Biochemist: The target is the addiction module toxin RelE, from an unclassified Candidatus Omnitrophota bacterium: MYNLEISPSAFKYLEQLTKKHKNVADRIAYSLDRLRTEPLMGKKLMGELKGLRSLRVGDYRVIYCVVARKILIQVIKIGHRREIYT

The starting design is a 91-residue minibinder: MKRTLRGRILAHLRRDPETDELEVLARFYREDGPRLARVAMQDEDYAALRAEEPVILRDATVTFFGDDDETIEVKAWRAYIEDGELVLEEL

Backbone model:
């Protein structure tokens, strides 16, 4: 089972999302729990984002990478699909 | 009445690399449904919990996400992992 480290920005985003859209925040939390046992379930990203993965949760995305030698997932960013790649 | 929280550890966050303190993000089961919360603890305590060793978390506050800013402040938690879940029992 992988450890999951979350960036300050992603943490803050999830905290704010819990206030505005609790049901979505709960779905994202469930998906983070799944990542710990299924680190590769997100889609590989290409180009400038090579080395990162994107997990789809409805209209939202979790951008992360897997540091296999440390058995660690680093969640870089959480955001809406229209904003996440900008 | 002593309080008990049960849930799942989701993630950790290190805000200041110069300290041994982590913020642990967890999802606790509550009477009105699951709630996300954060709990501060030391690196060594978190490592012990990940190894399924019980710890005492002194002066630890559980802060729930949401618009009510609910917190639970105790002198100490007995913290342990049971069936893959984090349990905090007030001492």
């Amino acid at each position: 089972m992988y450890n999951l480290e979350i960036s300050p920005s992603a943490f803050k985003y999830l905290e704010q999302l819990t206030k505005k859209h609790k049901n979505v925040a709960d779905r994202i939390a469930y998906s983070l729990d799944r990542l710990r046992t299924e680190p590769l379930m997100g889609k590989k990203l290409m180009g400038e984002l090579k080395g990162l993965r994107s997990l789809r949760v409805g209209d939202y995305r979790v951008i992360y990478c897997v540091v296999a030698r440390k058995i660690l997932i680093q969640v870089i960013k959480i955001g809406h699909r229209r904003e996440i790649y900008t | 009445m002593k309080r008990t929280l049960r849930g799942r550890i989701l993630a950790h966050l290190r805000r200041d690399p110069e300290t041994d303190e982590l913020e642990v993000l967890a999802r606790f089961y509550r009477e009105d449904g699951p709630r996300l919360a954060r709990v501060a603890m030391q690196d060594e305590d978190y490592a012990a919990l990940r190894a399924e060793e019980p710890v005492i978390l002194r002066d630890a506050t559980v802060t729930f996400f949401g618009d009510d800013d609910e917190t639970i402040e105790v002198k100490a938690w007995r913290a342990y992992i049971e069936d893959g879940e984090l349990v905090l029992e007030e001492l």

Where do they meet?

Structural biologist: The binder's first strand pairs with a target strand, backbone to backbone, at L4 and I6. The binder's sheet and one loop also cover a helical surface that includes target F11, L14, E15, T18 and A29, and binder R8 forms a salt bridge with target D33. Every structure and outcome here is a computed prediction, not a measurement.

Biochemist: The starting design is the incumbent, then. Should A11→G be avoided?

Structural biologist: In this design, yes: predicted binding drops sharply. Binder A11, in the first strand, rests against target L4 and I6, whereas glycine only grazes L4. Binder L13 also loses target I6, and binder R50 loses target N3. A new salt bridge from binder R38 to target E15 evidently doesn't compensate.

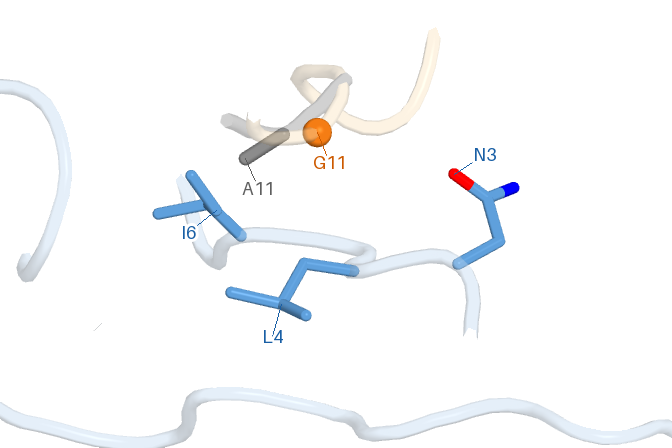
A11→G beside target N3, L4 and I6, with the old side chain in gray, the new one in orange and target residues in blue. The close-ups each come from a single predicted structure, whose polar contacts are dashed; the description keeps to bonds found in a majority of the models.

Biochemist: Explain briefly how L36→T + G66→L changes binding.

Structural biologist: It erodes predicted binding severely, leaving no reliable placement. Binder L36, in the third strand, covers target L14 and A29, while loop residue G66 skims target T18 and K19. Threonine may be too small and polar, or leucine may crowd the loop; this variant can't separate the two.

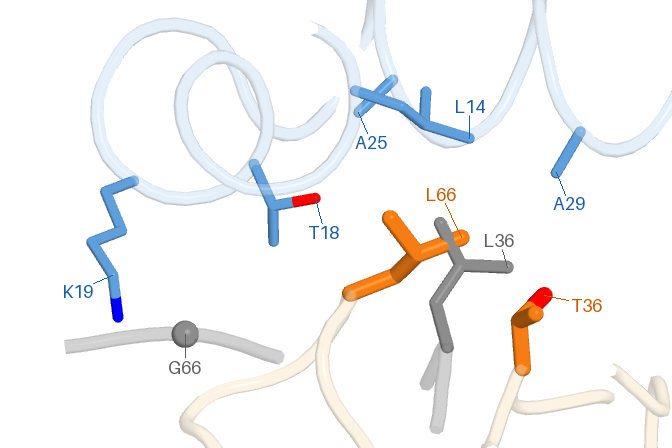
L36→T + G66→L near target L14, T18, K19, A25 and A29.

Biochemist: Is the L13→R variant predicted to strengthen or weaken binding?

Structural biologist: To strengthen it, and it becomes the incumbent. Arginine keeps leucine's contacts from the first strand to target I6, P8 and F11, plausibly through its long hydrocarbon stem. Elsewhere, binder E23 meets target F11 and binder R38 pairs with target E15. That salt bridge also appears with A11→G, so it can't be the whole explanation.

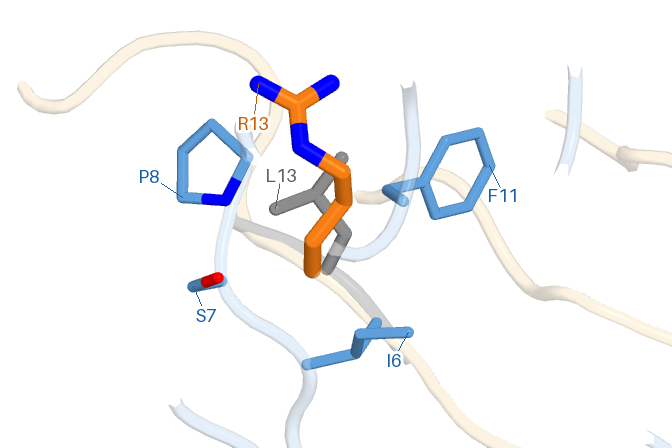
L13→R beside target I6, S7, P8 and F11.

Biochemist: With R13 in place, should A11→G be avoided?

Structural biologist: Not necessarily; now it's predicted to be neutral, and the incumbent stays. Glycine only brushes target L4 and I6, binder R13 loses target I6 and P8, and binder E23 leaves target F11. The contacts don't explain this tolerance, but the mutation's cost apparently depends on the surrounding sequence.

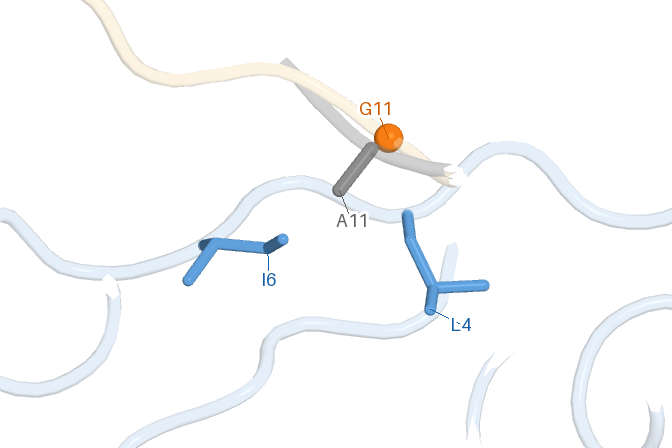
A11→G beside target L4 and I6.

Biochemist: What does R38→Y do to binding?

Structural biologist: Predicted binding falls steeply, with no dependable arrangement of the complex. From the third strand, binder R38 lies against target F11 and forms the salt bridge with E15. Tyrosine lacks the charge, and its rigid ring may fit poorly where a flexible chain serves both partners.

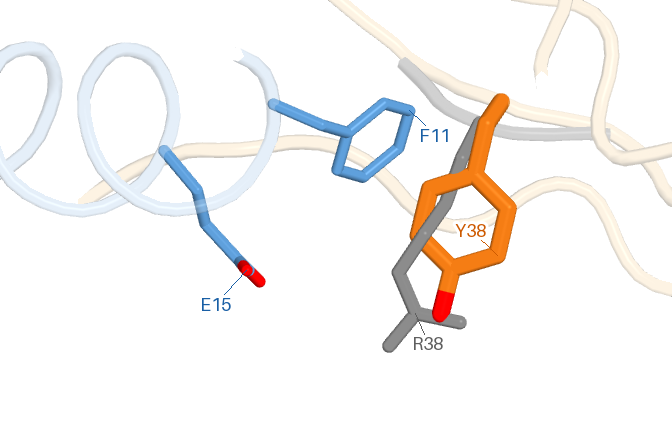
R38→Y beside target F11 and E15.

Biochemist: Is R50→Q predicted to strengthen or weaken binding?

Structural biologist: Neither; it stays about the same, and isn't kept. R50, in the binder's helix, touches and hydrogen-bonds to target N3, but sits near the like-charged target R36. Glutamine preserves the hydrogen bond without the charge, while making less contact, and binder E23 loses target F11. These small changes may cancel.

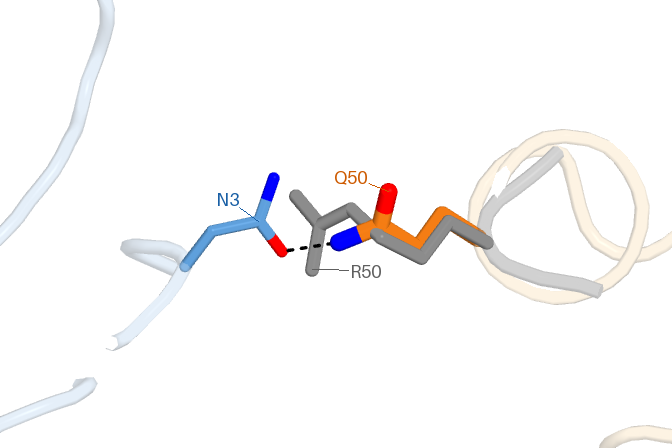
R50→Q beside target N3.

Biochemist: Should L10→D be avoided?

Structural biologist: Yes, predicted binding drops heavily, and no convincing complex emerges. Binder L10, in the first strand, lies against target A29 and D33. Aspartate probably gives up that nonpolar cover while putting a negative charge next to another on target D33.

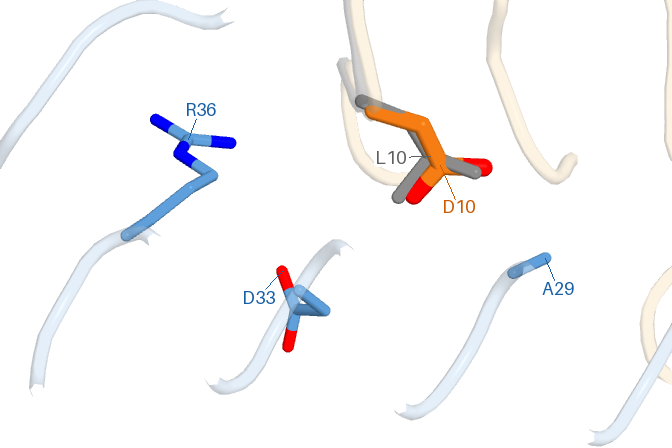
L10→D near target A29, D33 and R36.

Biochemist: How does H12→A change binding?

Structural biologist: It greatly weakens predicted binding, leaving the placement uncertain. Binder H12 makes the backbone pairing with target L4 and I6. It also hydrogen-bonds to target N3 and the L4 backbone, and leans on E5. Alanine retains the backbone groups, so the pairing seems to need support from a larger side chain.

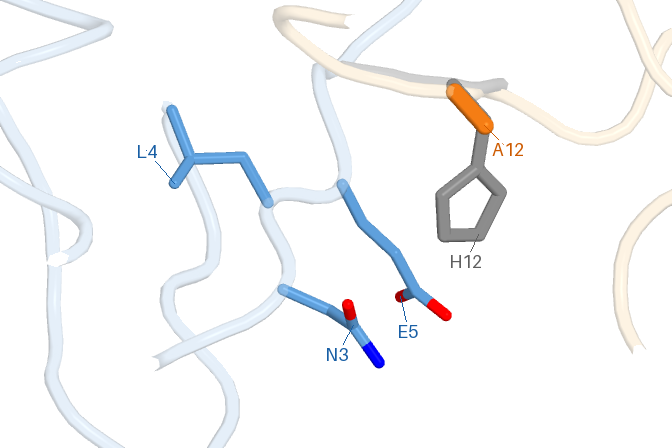
H12→A beside target N3, L4 and E5.

Biochemist: Is A11→R + D69→E expected to strengthen or weaken binding?

Structural biologist: To weaken it greatly, with no trustworthy binding position. Binder A11 tucks against target L4 and I6, where a long, charged side chain may not fit. Loop residue D69 only grazes target K19, so I suspect the arginine more, though neither mutation is isolated.

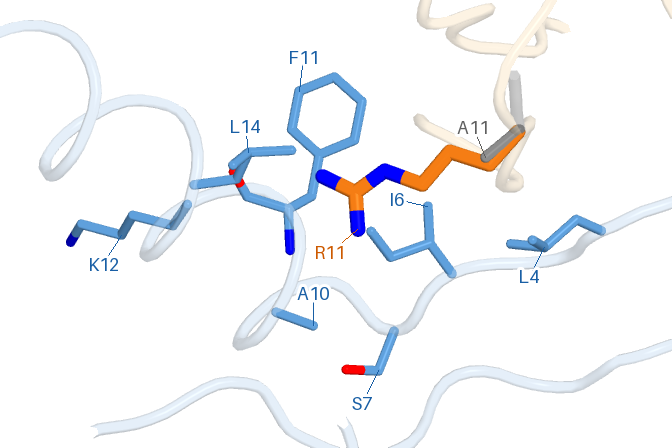
A11→R laid onto the earlier design's pose, near target L4, I6, F11 and L14.

Biochemist: Should A11→P + L25→M be avoided?

Structural biologist: Yes, predicted binding is far poorer, and the docking is again unresolved. Proline lacks a backbone NH and could distort the binder's first strand beside the pairing. L25, in its second strand, has only slight contact with target F11 and L14. Methionine looks the milder change, but the blame can't be assigned.

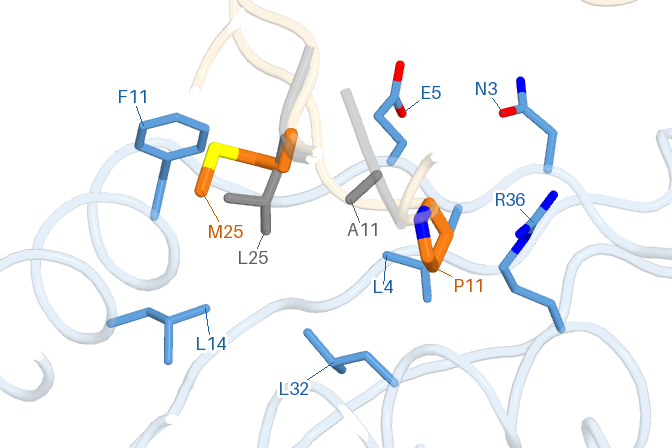
A11→P + L25→M laid onto the earlier design's pose, near target L4, F11, L14 and L32.

Biochemist: How does R13→K + L36→F affect binding?

Structural biologist: It erodes predicted binding substantially. Lysine keeps target I6 and F11 but loses P8. Phenylalanine adds target T18 and A25 to L14 and A29, and binder R27 gains a salt bridge with target D26. However, binder L10 loses target D33, and binder E23 loses target F11. The larger ring might shift the sheet, though lysine could also be responsible.

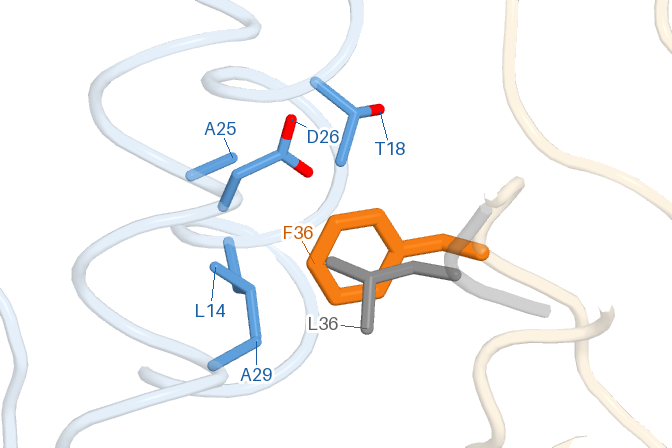
L36→F among target L14, T18, A25, D26 and A29.

Biochemist: Does L36→I + F65→I strengthen or weaken predicted binding?

Structural biologist: It weakens it by a wide margin. Binder I36 loses target L14 and only skims T18, A25 and A29. In the binder's loop, I65 keeps target E15 and T18 and reaches K19, but gives up F11. Binder R13 also loses target P8. Both mutations are hydrophobic, so shape probably matters at one or both positions.

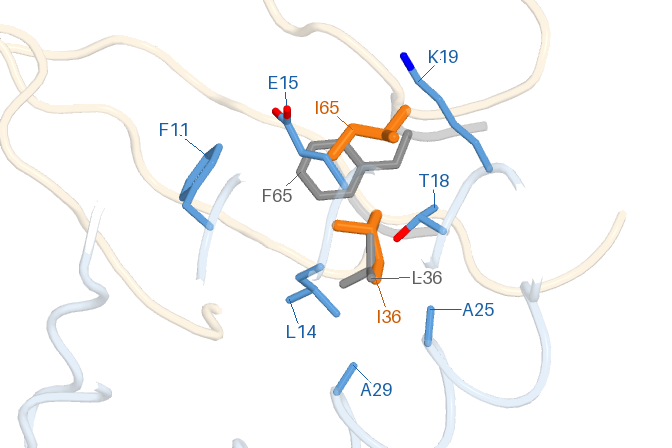
L36→I + F65→I near target F11, L14, E15, T18, K19 and A29.

Biochemist: Should H12→F be avoided?

Structural biologist: No, it boosts predicted binding and becomes the incumbent. Phenylalanine preserves the backbone pairing and lies across target N3, L4 and E5. Histidine's additional hydrogen bonds disappear, as do the contacts of binder R13 with target P8 and binder E23 with target F11. Taken with the alanine result, this suggests that a ring covering the strand matters more than polar side-chain bonds.

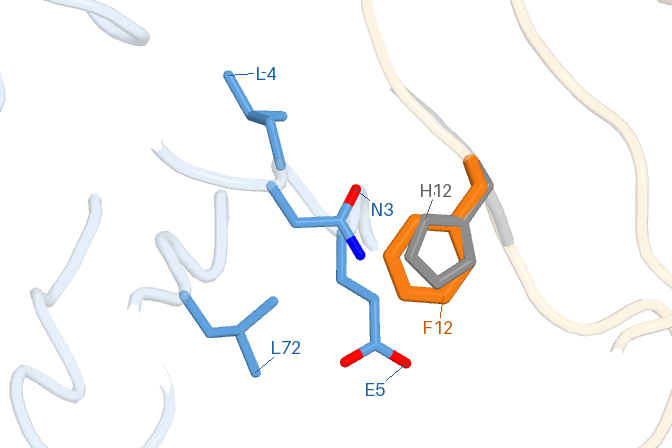
H12→F beside target N3, L4, E5 and L72.

Biochemist: Explain briefly what F12→Y + F65→E does to binding.

Structural biologist: Predicted binding collapses, and the binder finds no settled position. Tyrosine keeps the ring over the target strand but adds a hydroxyl. Glutamate removes the binder ring resting on target F11, E15 and T18, and could repel E15. That seems the likelier cause, although tyrosine isn't tested alone.

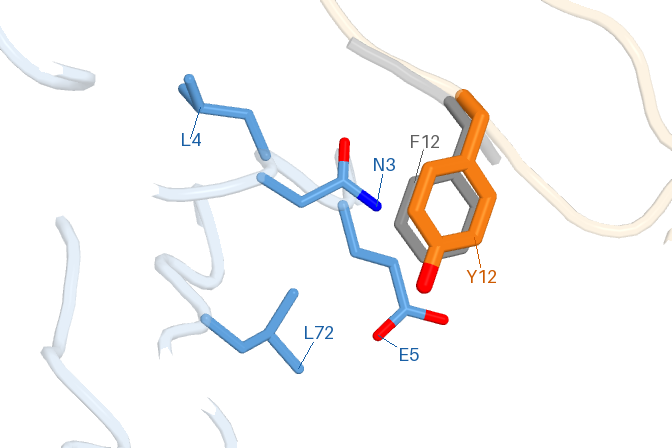
F12→Y beside target N3, L4, E5 and L72.

Biochemist: With F12 present, is R50→Q predicted to strengthen or weaken binding?

Structural biologist: Again neither, so the incumbent stands. Binder R50's contact with target N3 becomes a hydrogen bond from glutamine, and binder R8 no longer sits close to target R36. Either side chain appears adequate beside N3.

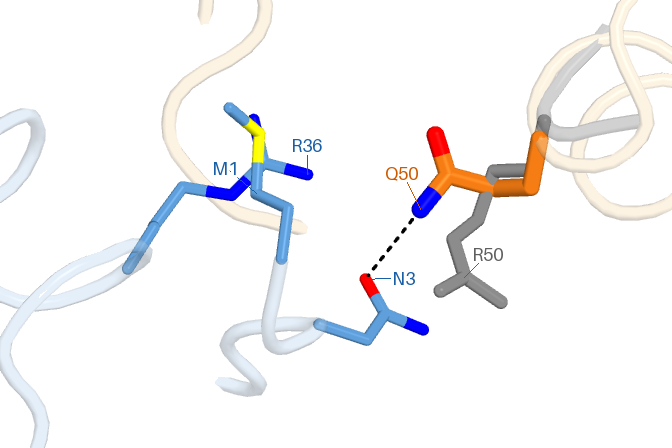
R50→Q near target M1, N3 and R36.

Biochemist: Should G66→W be avoided?

Structural biologist: Yes, predicted binding drops sharply. Glycine skims target T18 and K19, and tryptophan, for all its bulk, only grazes K19. Like charges also meet: binder R35 now touches target K22, and binder D69 approaches target E15. The binder's loop may need glycine's small size or backbone freedom.

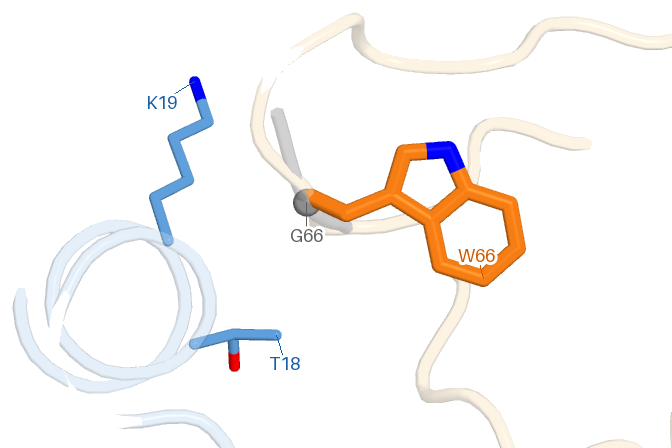
G66→W beside target T18 and K19.

Biochemist: How does A11→G + R27→H change binding?

Structural biologist: It improves predicted binding, and both mutations are kept. R27, in the binder's second strand, has no stable target contact, whereas histidine hydrogen-bonds to target D26 and nestles against D26, A29 and Y30. Glycine only brushes target L4 and I6. Binder L25 gains target I6 as binder R13 loses it, and binder L36 gains target A25. Histidine's contacts are a plausible explanation, but it isn't tested alone, so the credit belongs to the pair.

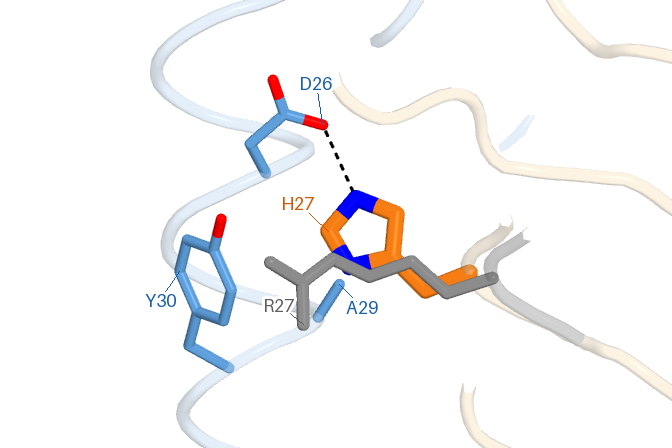
R27→H beside target D26, A29 and Y30.

Biochemist: Which design comes out best overall?

Structural biologist: That one, carrying A11→G + H12→F + L13→R + R27→H. Its predicted binding is far better than the starting design's, and its interface is modelled with confidence.

Its sequence is: MKRTLRGRILGFRRRDPETDELEVLAHFYREDGPRLARVAMQDEDYAALRAEEPVILRDATVTFFGDDDETIEVKAWRAYIEDGELVLEEL

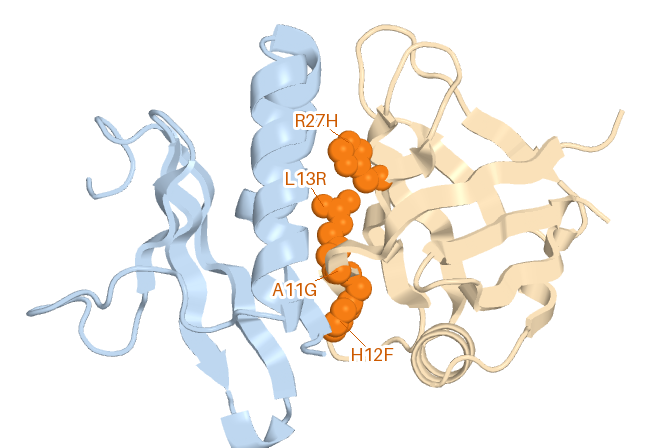
The whole final complex, with the target in pale blue, the binder in pale orange and side chains that differ from the start as orange spheres.

Biochemist: So what does this target want from a binder?

Structural biologist: The predictions favor a strand paired with target L4 and I6, with a ring at binder position 12, phenylalanine ahead of histidine. Position 11 seems best kept small, although glycine's effect depends on context, and arginine is preferred to leucine at 13, beside target F11.

On the helical surface, they favor keeping binder L10 against target A29 and D33, L36 against L14 and A29, and F65 against F11, E15 and T18, though the last two are only changed in paired mutations. Binder R38 and R8 supply positive partners for target E15 and D33, with R8 never varied. Binder H27, introduced together with G11, extends the interface to target D26 and Y30. Near target N3, position 50 accepts arginine or glutamine.

They argue against aspartate at binder position 10, alanine at 12, tyrosine at 38 and bulk at 66. With less certainty, they also discourage arginine or proline at 11, reshaping the leucine at 36, and replacing the aromatic ring at 65.